Scientist: The target is a bacterial polymerase beta nucleotidyltransferase domain-containing protein: MICTIAGNIFPKGTELWAYGSRIKGTSHDGSDLDLVIKSQEKSPDAIDNLINFKEKLQSSNIPILIQVLDWEHIPKSFQDNIKQQYEVLCSVTEN

The starting nanobody is: DVQLVESGGGLVQPGGSLRLSCAASESGFSRYYWAWYRQGPGEQRELVAVILSDGKTFYADSVKGRFTISRDNAKNMVYLLMSNLRPEDTAVYYCNRLNGGPWGQGTQVTVSS

Here is the predicted structure of the unmutated complex.
């Protein structure tokens, strides 16, 4: 569901990285899912794509809050923090 | 819908301090990540500080060590304590959910000798 929606919105080569409590093993069933959208190239459409993605997630039946951020629009120190522990949830591919 | 009201701005001399406040009318305030942004004359809006729902904070390099973001979940408030202000900090300051949508009017901070 999440990866299918992302594939319809973000350019090819975009990765969705999961981080935070669900990756660190400190989560519970009601924990938010923390995602960051990391595209290969800077895009003037990045924030519009992020808004569209959030809207599609909100209209879905996903029972948890999904916090979605754009990699290029967070502080470098936050980027460095995420790099310490993350998983690639999906990659937008040509196939 | 989210309503955001920034306040606390003003004219201050270099080296001075200000504390900005943001009132957010939003259910679920405590679950969201909050941020302060600023936009100087003729510039793009830039991210200044972030505070996560667990209280972790992150800052732009240009303000690290001088600015402190905080939140009060009981009052739905976000704060920015600005110290050792410089002329380069002159901007309209906005709060929002991190990478969020609609913007308030902002609050003007002017640092001038």

Colleague: None of these binders has been made or tested; structures and binding effects alike are predictions.

Scientist: Numbering each chain sequentially, would changing the binder's glycine 100 to aspartate mature affinity?

Colleague: Yes, predicted affinity improves. In CDR3, glycine only grazes the target's Lys54, whereas aspartate offers it a negative charge and forms a salt bridge. This mutant becomes the baseline.

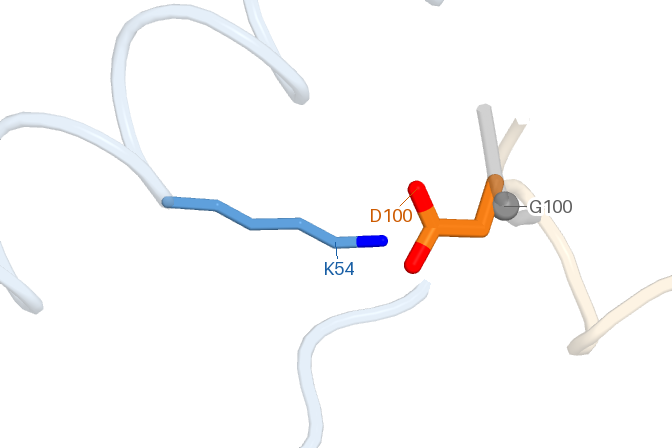
Glycine 100 to aspartate beside target Lys54, with the old side chain gray, the new one orange and target residues blue. These views use one predicted model apiece and draw its polar contacts as dashes; the text counts only contacts that most of the models share.

Scientist: Does tyrosine 33 to histidine, with leucine 98 to proline, grip more tightly?

Colleague: Seemingly yes, by prediction, and both carry forward. In CDR1, His33 keeps the hydrogen bond to target Asp34 and adds a backbone one to Gln67, but leaves Leu69. In CDR3, Pro98 retains target Leu69 while losing Ile74 and Phe78. Proline may stiffen the loop, though neither substitution can be credited alone.

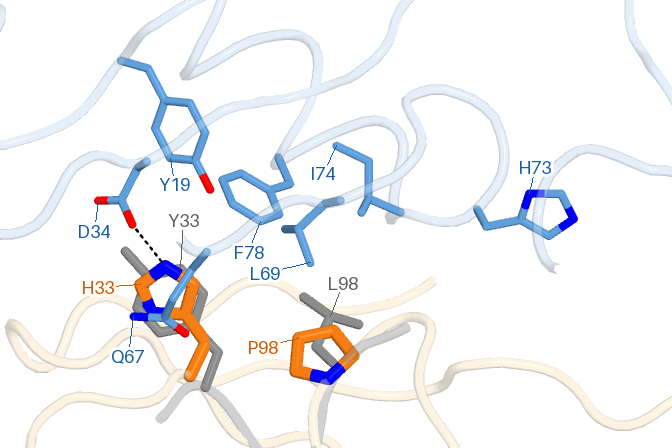
Tyrosine 33 to histidine and leucine 98 to proline, near target Asp34, Gln67 and Leu69.

Scientist: Does lysine 56 to aspartate strengthen or weaken binding?

Colleague: Neither; predicted binding stays about the same, so the baseline stands. This removes a positive CDR2 charge near the target's Lys24, but aspartate hardly reaches that lysine, and the repulsion apparently costs little.

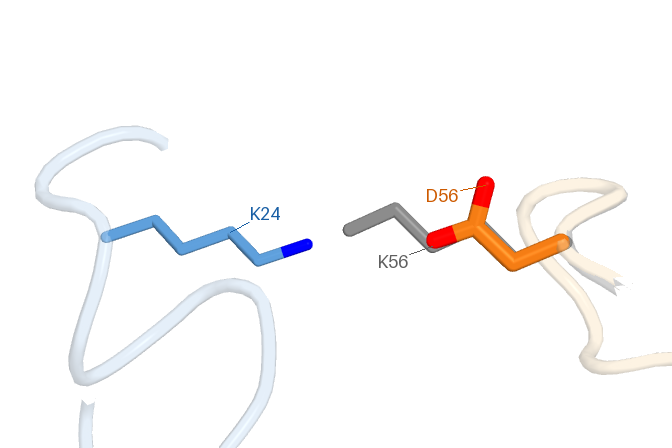
Lysine 56 to aspartate, near target Lys24.

Scientist: Claim: phenylalanine 58 to methionine beats the baseline. Agree or disagree?

Colleague: Disagree; it is predicted to bind far worse. The CDR2 ring rests against target Ser77, Phe78 and Asn81. The mutant cannot be placed reliably, so I can only infer that a flexible chain replaces that flat surface poorly.

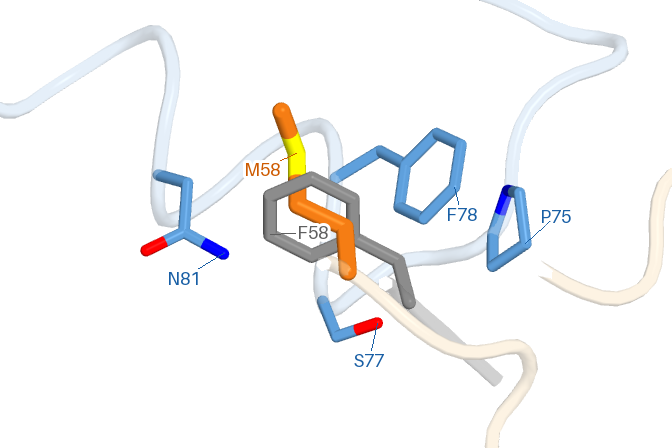
Phenylalanine 58 to methionine, near target Ser77, Phe78 and Asn81.

Scientist: Should arginine 31 to glycine, with histidine 33 to lysine, bind worse than the baseline?

Colleague: Yes, far worse in the prediction. These CDR1 substitutions remove the side chains that pair with the target's Asp32 and Asp34. No trustworthy bound arrangement emerges, and their effects cannot be separated.

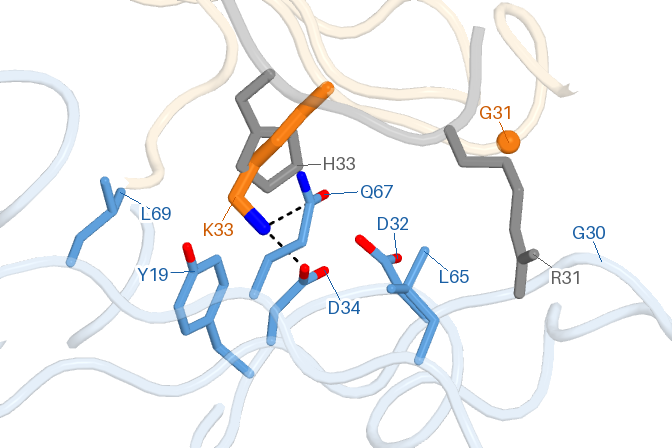
Arginine 31 to glycine and histidine 33 to lysine, near target Asp32, Asp34 and Gln67.

Scientist: Would arginine 31 to glycine mature affinity alongside aspartate 100 to glutamate?

Colleague: No, computed affinity erodes. Gly31 keeps the backbone hydrogen bond to target Gln67 but loses the Asp32 salt bridge and Leu65 packing. Glu100 still pairs with target Lys54, making the missing arginine the likelier cause.

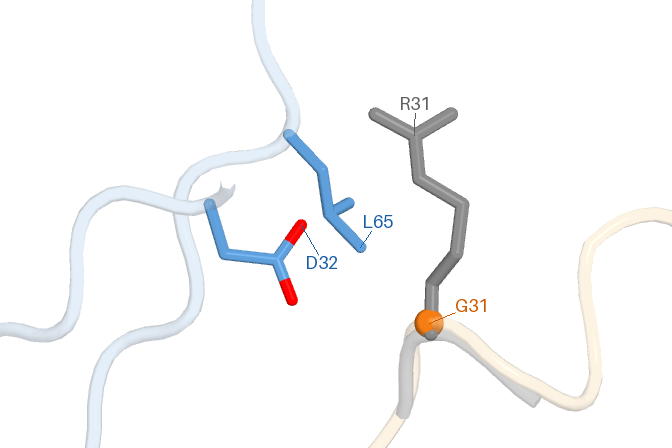
Arginine 31 to glycine, near target Asp32 and Leu65.

Scientist: Does the tyrosine 59 to phenylalanine mutant hold on more tightly?

Colleague: Seemingly not; its modelled grip stays similar. Either ring at this CDR2 position only brushes target Pro75 and Ser77, so the hydroxyl appears dispensable. Tyrosine stays.

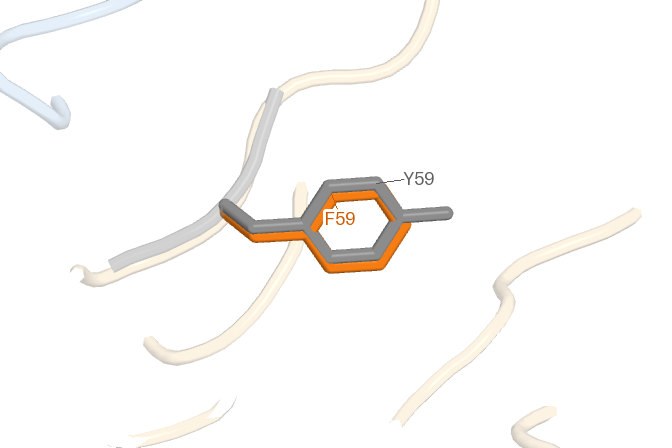
Tyrosine 59 to phenylalanine, with no target residue close enough to draw.

Scientist: Is tyrosine 32 to histidine expected to strengthen or weaken binding?

Colleague: It is predicted to weaken it. In CDR1, tyrosine lies against target Leu65 and Gln67. Histidine keeps only Leu65, perhaps because its smaller ring cannot span both.

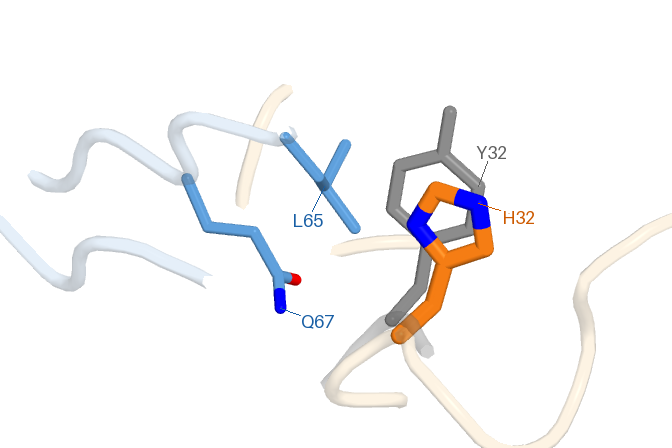
Tyrosine 32 to histidine, near target Leu65 and Gln67.

Scientist: Claim: valine 50 to methionine, with asparagine 99 to glutamine, beats the baseline. Agree or disagree?

Colleague: Agree; predicted binding improves, making this the new baseline. In CDR2, valine touches only target Pro75, while methionine also reaches the hydrophobic Ile74 and Phe78. In CDR3, Gln99 preserves asparagine's hydrogen bonds and adds packing against target Asp70. Extra reach plausibly helps, at either position or both.

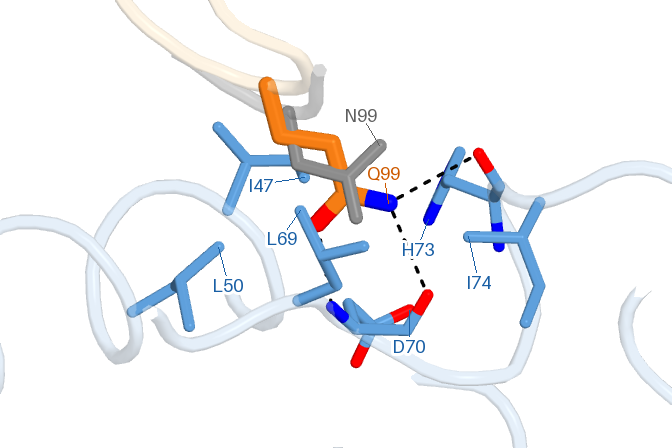
Asparagine 99 to glutamine, near target Leu50, Leu69, Asp70 and His73.

Scientist: Should histidine 33 to tryptophan, with leucine 52 to arginine, bind worse?

Colleague: Yes, it is expected to bind far worse. Trp33 touches more of the target but loses the hydrogen bonds to Asp34 and Gln67. In CDR2, Arg52 still meets target Phe78, now bringing charge to a hydrophobic contact. The binder's Met50 also loses packing, so either substitution may disturb the fit.

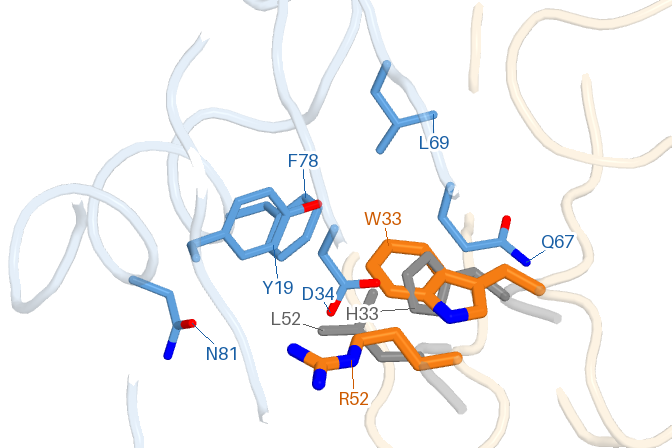
Histidine 33 to tryptophan and leucine 52 to arginine, near target Asp34, Gln67 and Phe78.

Scientist: Would histidine 33 to tyrosine count as affinity maturation?

Colleague: No, this reversion lowers predicted affinity. Tyrosine keeps histidine's contacts, adding a hydrogen bond to target Tyr19 and packing against Leu69. However, binder Tyr32 loses target Gln67, and binder Met50 loses target Ile74. The larger ring may gain contacts at their expense.

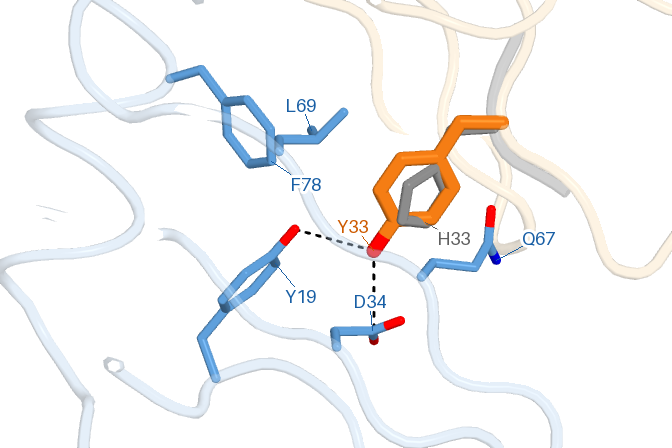
Histidine 33 to tyrosine, near target Tyr19, Asp34, Gln67 and Leu69.

Scientist: Does tyrosine 32 to proline give a tighter hold?

Colleague: Seemingly not; the computed grip loosens. Proline leaves target Leu65 and scarcely meets Gln67. The binder's neighbouring Arg31 also loses its salt bridge and packing, suggesting that proline reshapes CDR1.

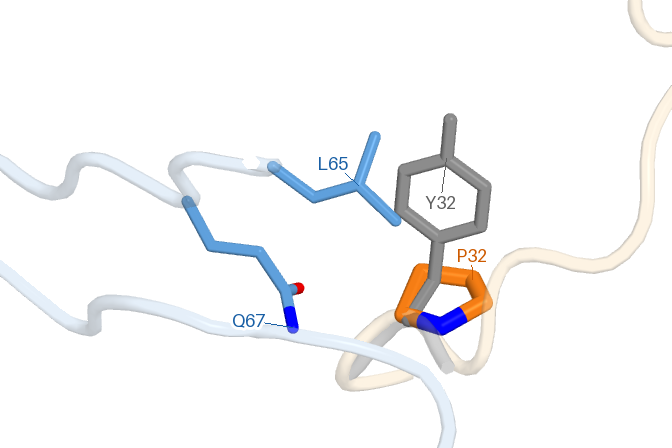
Tyrosine 32 to proline, near target Leu65 and Gln67.

Scientist: Does tyrosine 59 to leucine strengthen or weaken binding?

Colleague: Neither; the prediction hardly moves, and tyrosine stays. Leucine likewise just skims target Pro75 and Ser77, so an aromatic ring seems unnecessary here.

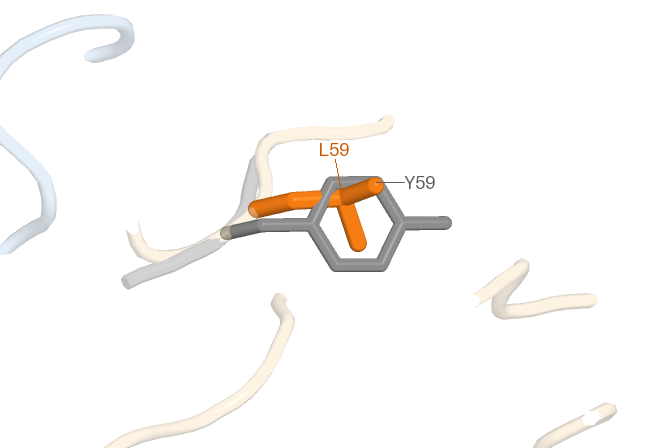
Tyrosine 59 to leucine, with no target residue near enough to show.

Scientist: Claim: proline 98 to isoleucine, with aspartate 100 to glycine, binds better. Agree or disagree?

Colleague: Disagree; predicted binding is far worse. Ile98 keeps target Leu69 and gains a backbone hydrogen bond to Lys54, but binder Tyr32, Met50 and Phe58 all lose some packing. In this baseline Asp100 only grazes Lys54, as glycine does, so I suspect the loss of proline's rigidity.

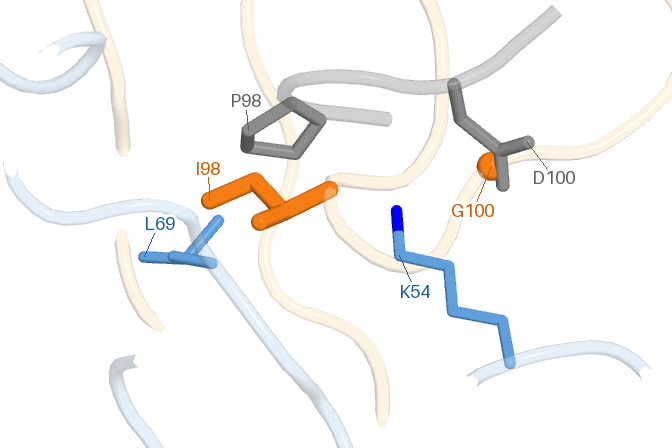
Proline 98 to isoleucine and aspartate 100 to glycine, near target Lys54 and Leu69.

Scientist: Should lysine 56 to asparagine, with proline 98 to isoleucine, bind worse than the baseline?

Colleague: Yes, far worse by prediction. Asn56 leaves target Lys24 without finding a stable partner. Ile98 makes the same contacts as before, while binder Tyr32, Met50 and Gln99 each give up a contact. Both large drops share Ile98, which implicates it without isolating it.

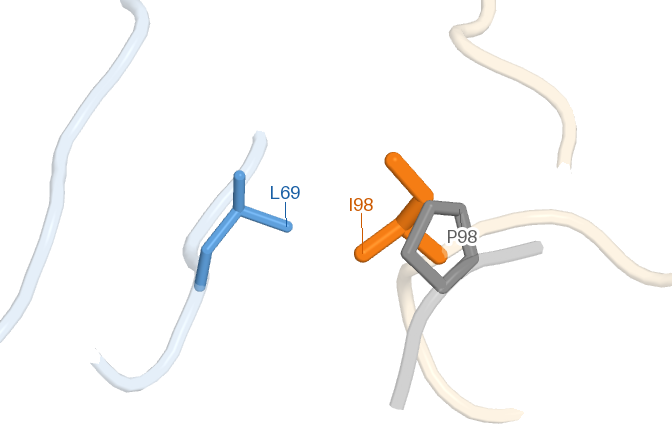
Proline 98 to isoleucine, near target Leu69.

Scientist: Would arginine 31 to threonine, with lysine 56 to isoleucine, mature affinity?

Colleague: No, modelled affinity falls. Thr31 loses arginine's hold on target Asp32 and Leu65, and binder His33 trades its hydrogen bond to target Asp34 for one to Tyr19. Ile56 removes the like charge near target Lys24, apparently without compensating.

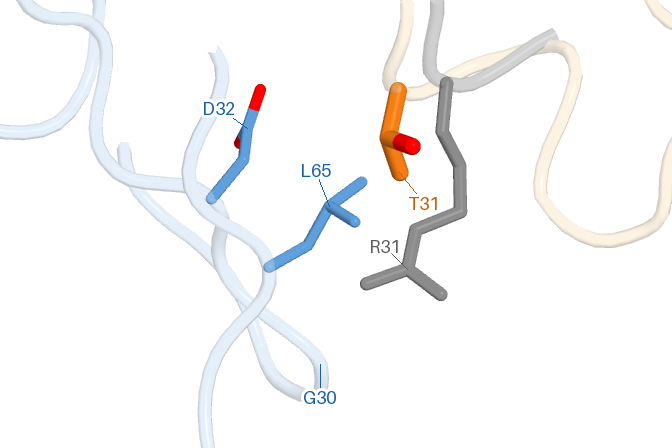
Arginine 31 to threonine, near target Asp32 and Leu65.

Scientist: Does phenylalanine 58 to tyrosine, with aspartate 100 to tryptophan, grip more tightly?

Colleague: Seemingly not; its predicted hold weakens. Tyr58 keeps the ring's packing and adds a hydrogen bond to target Asn81, while Trp100 leans against target Lys54. These contacts do not explain the decline.

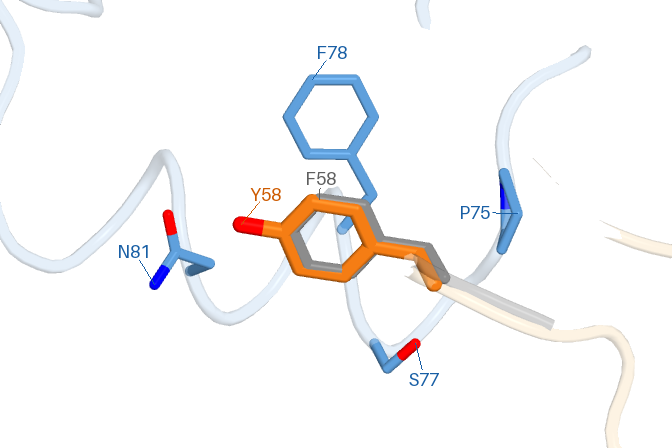
Phenylalanine 58 to tyrosine, near target Pro75, Ser77, Phe78 and Asn81.

Scientist: Does lysine 56 to aspartate, with glutamine 99 to tryptophan, strengthen or weaken binding?

Colleague: It is predicted to weaken it. Trp99 keeps target His73 and reaches Ile47, but gives up Leu50, Lys54, Leu69 and Asp70. Since Asp56 alone changes little on an earlier baseline, tryptophan's bulk is the likelier problem.

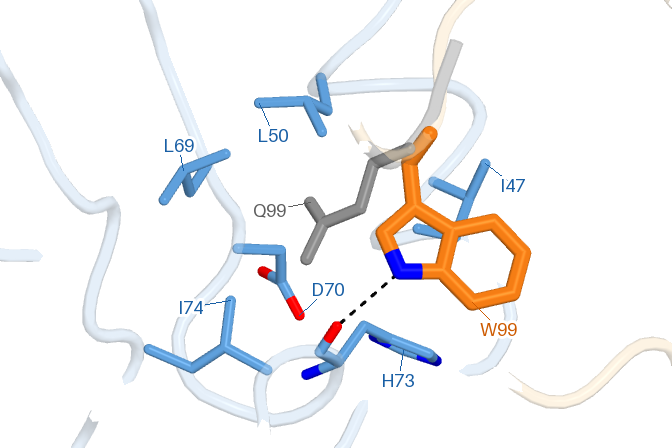
Glutamine 99 to tryptophan, near target Ile47, Leu50, Asp70 and His73.

Scientist: Which design is best overall?

Colleague: The one carrying His33, Met50, Pro98, Gln99 and Asp100: DVQLVESGGGLVQPGGSLRLSCAASESGFSRYHWAWYRQGPGEQRELVAMILSDGKTFYADSVKGRFTISRDNAKNMVYLLMSNLRPEDTAVYYCNRPQDGPWGQGTQVTVSS

It is predicted to bind far better than the starting nanobody, with moderate confidence in the modelled interface.

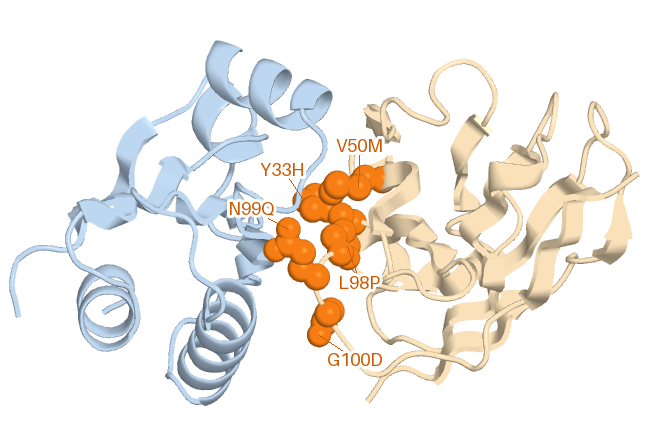
The final complex, with the target pale blue, the binder pale orange and the substituted side chains as orange spheres.

Scientist: What does this target want from a binder?

Colleague: In CDR1, the predictions favor Arg31 pairing with target Asp32, Tyr32 spanning target Leu65 and Gln67, and a compact His33 hydrogen bonding to target Asp34. In CDR2, they favor hydrophobic Met50, Leu52 and aromatic Phe58 around the target's Phe78. In CDR3, they favor rigid Pro98 against target Leu69, and Gln99 bonding to the target backbone at Asp70 and His73. Asp100 helps initially, although its salt bridge does not persist. Support for positions 31, 50, 52, 98 and 99 comes only from paired substitutions.

Binder positions 56 and 59 appear tolerant. The predictions argue against shortening Arg31, replacing the rings of Tyr32, Phe58 or Pro98, or putting larger aromatics at 33 or 99. Extra contacts at one position can come with weaker predicted binding, so judge each substitution across the whole interface.